Q: The target is the tRNA(fMet)-specific endonuclease VapC from an unclassified Acidobacteriota bacterium: MSRALVLDTNVLVSAALKPESDLARIVEKVLLRQAPLYVCPSIVAEYREVLNRPKFRPKGLPPAWLPRLLQVAFHEPEPAPWPLEGLDPDDLVFLGLAKATGAVLVTGNLGHFPEAIREGVVVYTPGEYLKISA

The starting nanobody, numbered sequentially along its chain, is: QVQLVESGGGLVQAGGSLRLSCTASGYILRIGASAWYRQAPGKERELVAAISRDGDTSYADSVKGRFTISRDNTKNTVSLQMDSLKPEDTAVYYCNAVYVRFGNSGLYEFWGQGTQVTVSS

Predicted starting complex, target first:
């Protein structure tokens, strides 16, 4: 069983628009129930809102795997508000959920989650996650 | 058309062994991320064992130490070795293969028709 994870929305957008074998492997592991994925209502809403934007339809979004990913994910209540401000308030919910569940946060951009605001949440890139999940 | 075909099921006494095989019919599909599920009468289908694209394996707690999933890429086959079988292992066993692709529809998922395993006490 691989470590439980929370996925940053931007990883899903970036991977859906570019060939990215690491995220495809992670999504496959979640669908195989080898890696627990946690979500909460605001994160699910953000995934649906962002991945369903009309500007992405010519690029083949939303991805067909999104409904299946959400079907197998563990749905948690909204986490407590994060006590430290980040660069983007919308990113703080990912830290809150990862903290509340003990999951790692997976992102393609570590700069969205500066070390100073992580409060002990482990933050990995998709490639780093795959290395520790063997 | 691509289909997954299971074989190797049957009737066996408790304590016995069976080896299930799952082969893709069709040379377009190469089995990668895959799993075995089972469904006993009156129960929901449950995941038994899985193998990732990279070969990482996982098992339901009820079968750990008794079942082994493996993949042979040259034969395009996923197998489930089932040892120390118990009557509660009686079920229809289904092969599943999953592919996540990016840049268009993004998901290919295939199921076999199932093979019966019956373990007598």

A: All structures and outcomes here are computed predictions, not measurements.

Q: Does replacing the nanobody's CDR2 Ser52 with Tyr improve on the starting design?

A: No, predicted binding is far worse. Ser52 rests against target Lys29, whereas the mutant has no reliable pose. The ring may be too bulky here.

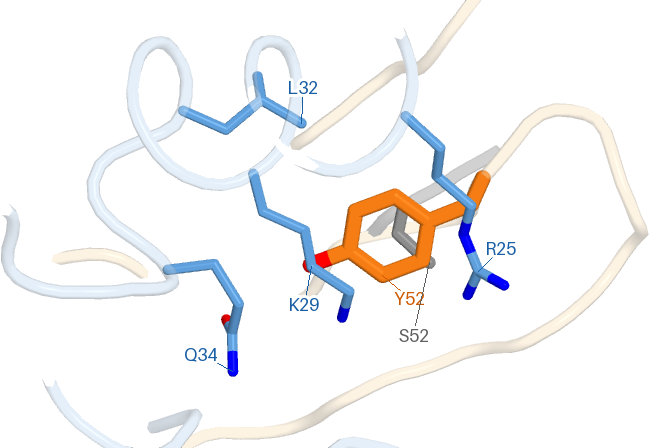
Ser52 to Tyr near target Arg25, Lys29, Leu32 and Gln34, with the old side chain gray, the new one orange and target residues blue. In every panel, a dashed line is a polar contact in that particular model; the text counts only contacts that most of the models share.

Q: How does Glu109 to Asn, in CDR3, change affinity?

A: It probably lowers it sharply. Glu109 forms a salt bridge with target Arg68, which the shorter, neutral Asn cannot reproduce. That may explain why no convincing pose emerges.

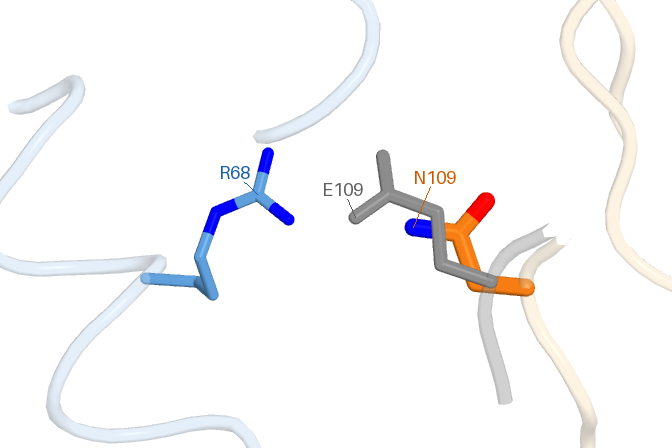
Glu109 to Asn, overlaid on the earlier pose, beside target Arg68.

Q: Is Val98 to Trp, in CDR3, likely to strengthen binding?

A: Yes, likely, and this mutant becomes the current lead. Val only grazes target Glu28, Leu31 and Leu32, while Trp packs against Leu31, Trp65 and Arg68, a surface plausibly suited to a broad aromatic ring.

The pose also shifts. Nanobody Tyr37 gains a hydrogen bond to target Arg68, Arg53 gains one to the target's Pro19 backbone, and Val100 trades target Ala24 for Pro19. Nanobody Ala50 loses its backbone hydrogen bond to Gln34, and Ser52 leaves Lys29.

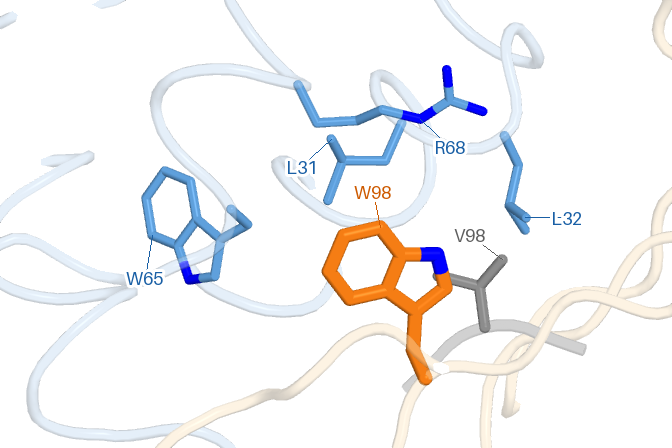
Val98 to Trp among target Leu31, Leu32, Trp65 and Arg68.

Q: Which binds more tightly, the Ser52 to Gly mutant or the current lead?

A: The lead is predicted to. Either residue only brushes target Leu32 and Gln34, but the mutant's Trp98 loses its packing on target Arg68. With both Tyr and Gly faring worse, Ser may offer a useful balance of small size and loop stability.

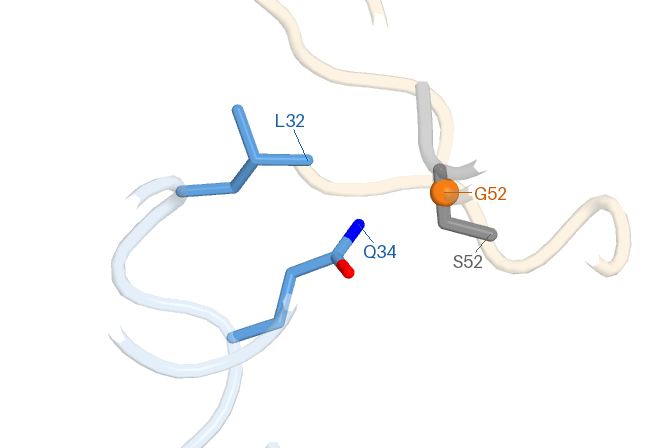
Ser52 to Gly near target Leu32 and Gln34.

Q: Is it correct that Ser105 to Gly, in CDR3, outperforms the current lead?

A: Correct, by prediction, and it is carried forward. Ser skims target Ala16, Leu17 and Pro19, and Gly only Ala16. These contacts do not explain the gain, though Gly may let the loop settle more comfortably.

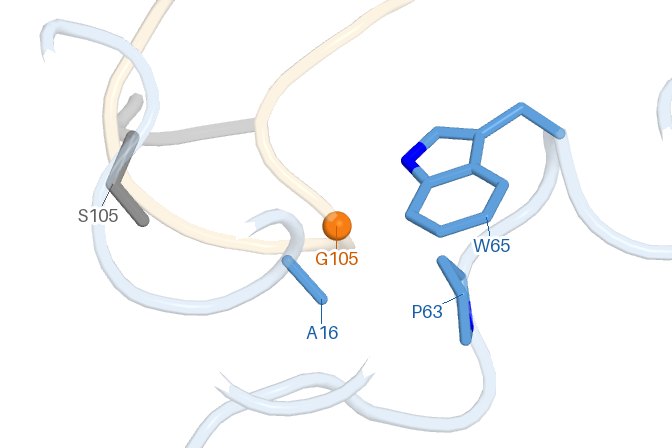
Ser105 to Gly, with the earlier nanobody overlaid on the new pose, near target Ala16, Pro63 and Trp65.

Q: What does Leu107 to Tyr, in CDR3, do to affinity?

A: It probably lowers it. Leu packs against target Glu28 and Trp65. Tyr instead meets Pro19 and hydrogen-bonds to Glu28, and nanobody Arg53 adds a backbone hydrogen bond to Glu28. The new bonds apparently do not repay the lost packing on Trp65.

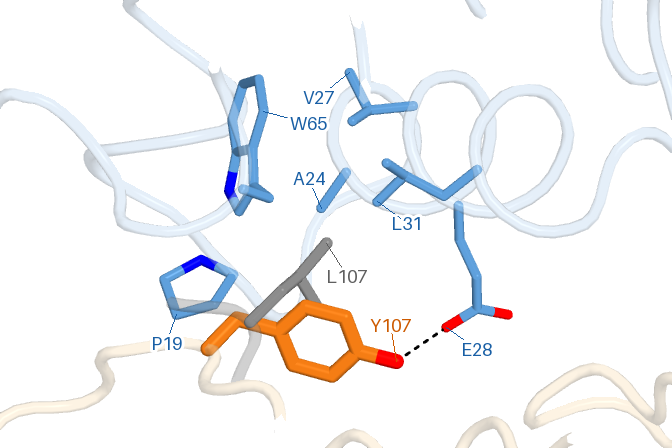
Leu107 to Tyr among target Pro19, Glu28, Leu31 and Trp65.

Q: Are Asp56 to Asn in CDR2 and Tyr99 to Arg in CDR3 together likely to strengthen binding?

A: No, they probably weaken it greatly, leaving no dependable pose. Asp56 makes a salt bridge with target Lys29 and a backbone hydrogen bond with Gln34, while Tyr99 has no consistent target contact. Losing the negative charge is a plausible cause, but the two replacements cannot be separated.

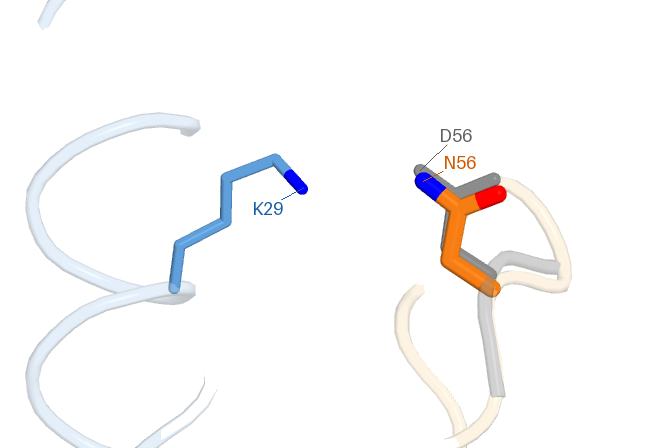
Asp56 to Asn beside target Lys29.

Q: Which binds more tightly, the current lead or a mutant with Ser34 to Gly in CDR1 and Asn104 to Gly in CDR3?

A: The mutant is predicted to, and it becomes the lead. Before and after, position 34 barely reaches target Leu32, and position 104 grazes Lys59 and Gly60. Nanobody Arg53 gains a backbone hydrogen bond to target Glu28. The loops may adjust more freely, but neither glycine can be credited alone.

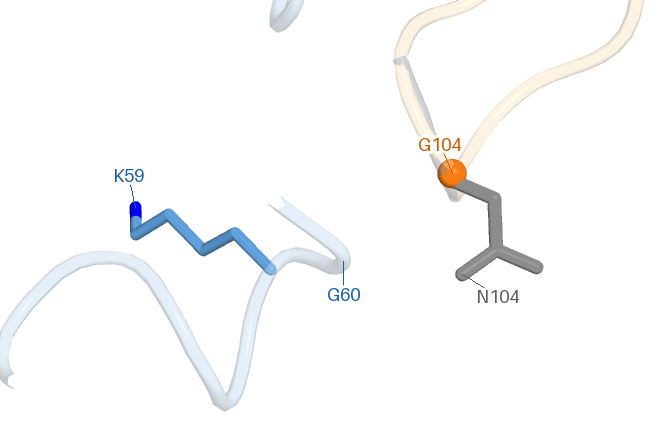
Asn104 to Gly near target Lys59 and Gly60.

Q: Does combining Ala33 to Leu in CDR1 with Thr57 to Gln in CDR2 outperform the current lead?

A: No, it is predicted to underperform. Leu33 packs against target Glu28 and Leu32 as Ala does, and position 57 still only brushes Gln34. However, nanobody Arg53 loses its backbone bond to Glu28, and Val100 loses target Pro19. The larger Leu may nudge the loops away, though Gln57 could contribute.

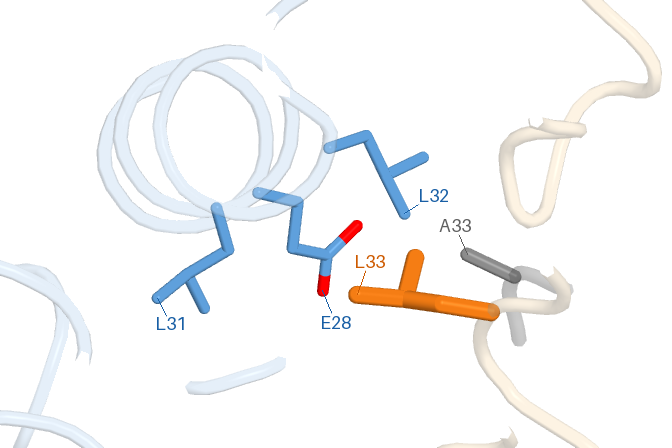
Ala33 to Leu against target Glu28, Leu31 and Leu32.

Q: How does Ala33 to Asn change affinity?

A: It probably lowers it greatly. Asn keeps the packing on target Glu28 and adds a hydrogen bond there, but gives up Leu32. Taken with the Leu mutant, this suggests the site prefers something small and nonpolar.

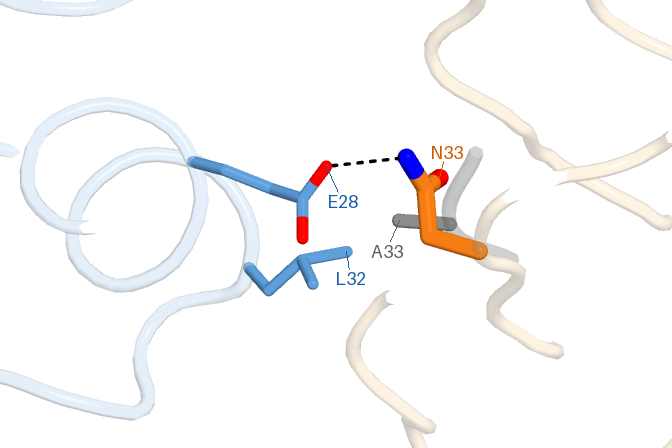
Ala33 to Asn beside target Glu28 and Leu32.

Q: Is Thr57 to Leu, with Arg101 to Tyr in CDR3, likely to strengthen binding?

A: No, it is probably neutral, and the lead stays. Old and new side chains alike make only glancing contact, position 57 with target Gln34 and position 101 with Pro19, so both seem peripheral.

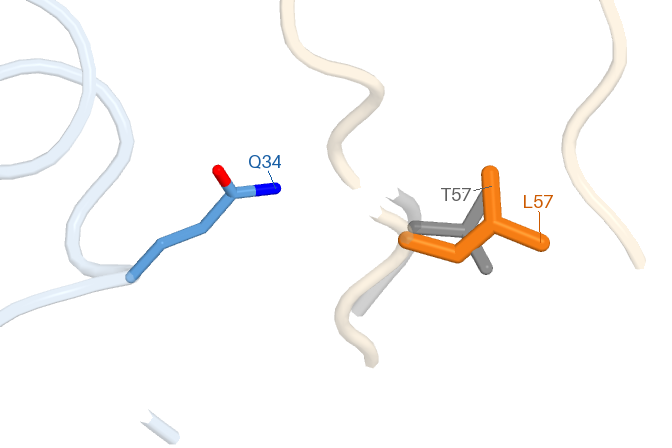
Thr57 to Leu near target Gln34.

Q: Which binds more tightly, the current lead or a mutant with Thr57 to Ser and Trp98 to Arg?

A: The lead, by a wide predicted margin. The mutant has no trustworthy pose. Thr57 hardly meets target Gln34, whereas Trp98 lies against Leu31, Trp65 and Arg68. Arg98 is the likelier cause, since it would put a positive charge beside nonpolar residues and another arginine, but it is not tested alone.

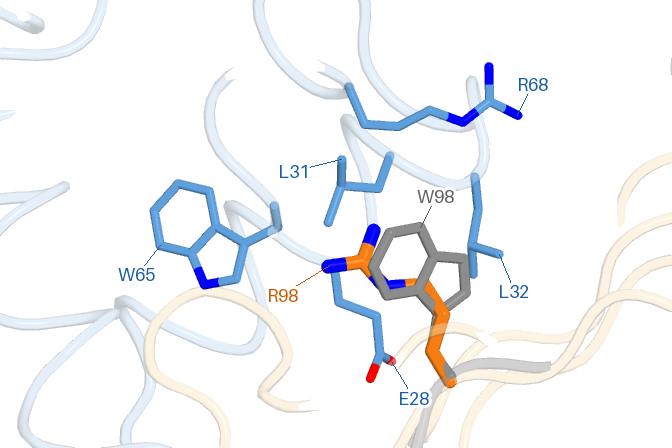
Trp98 to Arg, overlaid on the earlier pose, among target Leu31, Trp65 and Arg68.

Q: Is it correct that Thr57 to Asp outperforms the current lead?

A: Incorrect; predicted performance is on par, so Thr stays. Asp, like Thr, only skims target Gln34. Tolerance of a charge here, and earlier of Leu, suggests this side chain matters little.

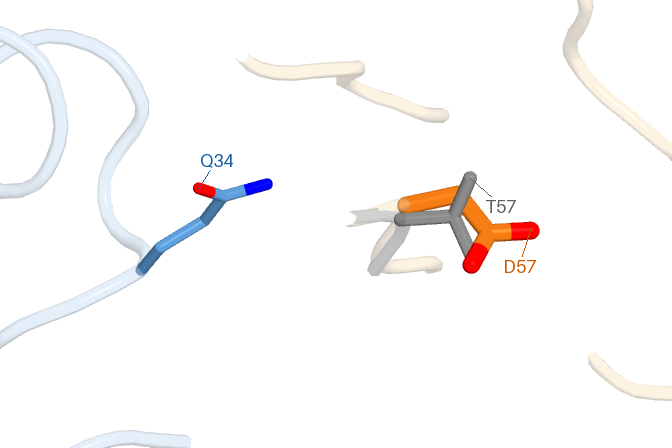
Thr57 to Asp near target Gln34.

Q: What does Leu107 to Val do to affinity?

A: It probably lowers it sharply. Val packs on target Pro19 in place of Glu28 and Trp65. Nanobody Trp98 swaps target Leu31 for Leu32, Ala33 loses Leu32, and Arg30 loses its salt bridge with target Glu20. Both Val and Tyr abandon Trp65, so Leu's particular shape seems to matter.

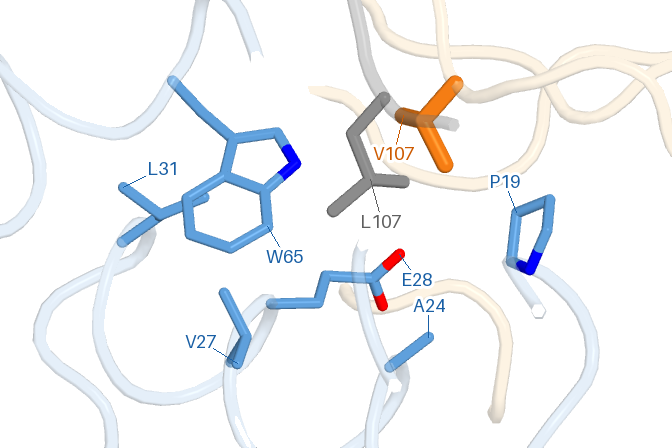
Leu107 to Val among target Pro19, Glu28, Leu31 and Trp65.

Q: Is Asp54 to Thr in CDR2, with Gly104 to Leu, likely to strengthen binding?

A: No, it probably weakens it greatly, and the pose becomes uncertain. Thr cannot keep Asp54's salt bridge with target Arg25, and Leu adds bulk where Gly104 passes target Lys59 and Gly60. Either replacement could be responsible.

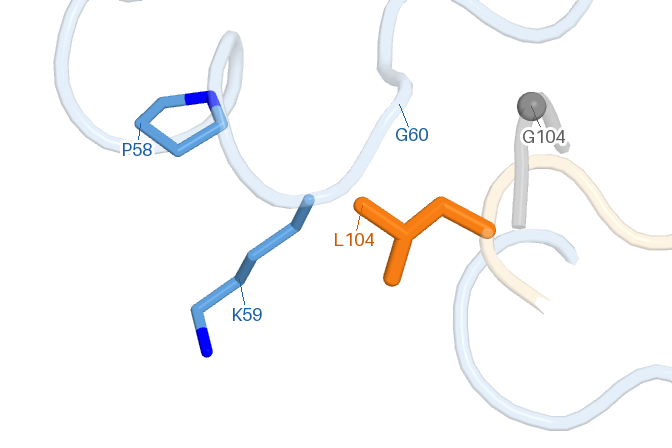
Gly104 to Leu near target Pro58, Lys59 and Gly60.

Q: Which binds more tightly, the current lead or a mutant with Gly32 to Lys in CDR1 and Trp98 to Arg?

A: The lead is strongly favored in the predictions, and the mutant finds no clear pose. Gly32 only grazes target Glu28, while Arg98 again removes the ring that packs on Leu31, Trp65 and Arg68. Two poor mutants sharing Arg98 point toward that replacement, without clearing Lys32.

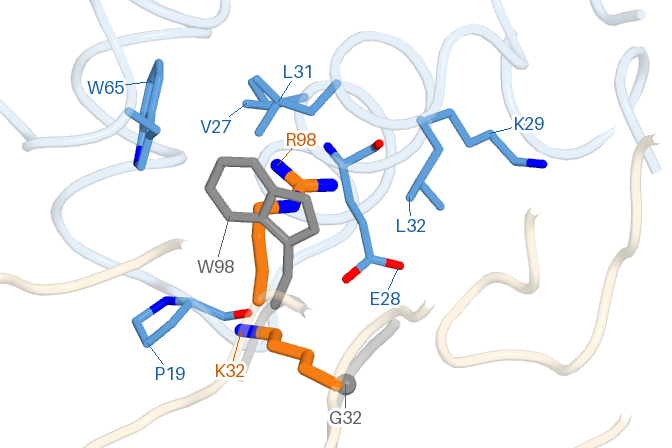
Gly32 to Lys and Trp98 to Arg, overlaid on the earlier pose, near target Glu28, Leu31 and Trp65.

Q: Does Asp54 to Ile outperform the current lead?

A: No, it is predicted to do far worse. Ile packs against target Arg25 but cannot form Asp's salt bridge. Touching that arginine is apparently no substitute for pairing with its charge, which also fits the Thr54 mutant.

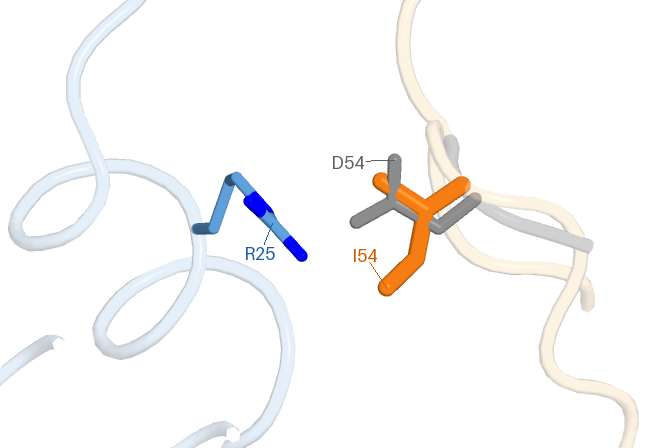
Asp54 to Ile beside target Arg25.

Q: Which design is best overall?

A: The one carrying Ser34 to Gly, Val98 to Trp, Asn104 to Gly and Ser105 to Gly. It has a confidently modelled interface and far better predicted binding than the starting design. Its sequence is: QVQLVESGGGLVQAGGSLRLSCTASGYILRIGAGAWYRQAPGKERELVAAISRDGDTSYADSVKGRFTISRDNTKNTVSLQMDSLKPEDTAVYYCNAWYVRFGGGGLYEFWGQGTQVTVSS

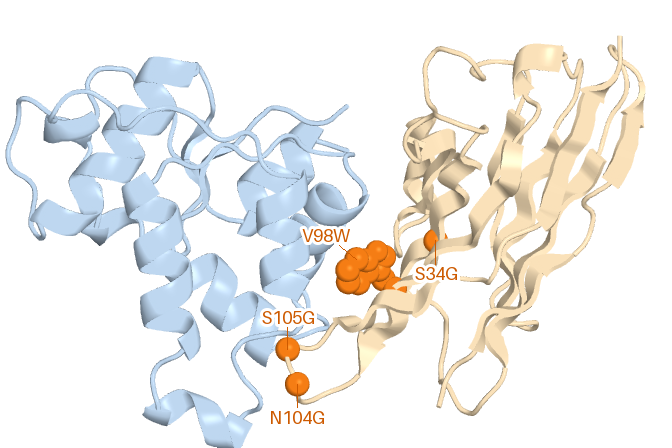
The final complex, with the target pale blue, the nanobody pale orange and side chains that differ from the start as orange spheres.

Q: What does this target want from a binder?

A: The predictions favor close packing around target Leu31, Leu32 and Trp65. On the nanobody, that means a large aromatic Trp98, Leu at 107 and a small, nonpolar Ala33.

They also favor acidic partners for the target's positive charges: Asp54 for Arg25, Glu109 for Arg68 and, on less direct evidence, Asp56 for Lys29. Nanobody Arg30 and Arg53 pair with target Glu20 and Glu28, and Tyr37 and Ser58 hydrogen-bond to Arg68 and Gln34, though none of these four is varied.

Ser is preferred at nanobody position 52 and Gly at 105, with Gly at 34 and 104 favored as a pair. Positions 57 and 101 appear tolerant. The predictions argue against neutralizing the paired acids, enlarging residues 33 or 52, placing Arg at 98, or trading nonpolar packing for an extra hydrogen bond.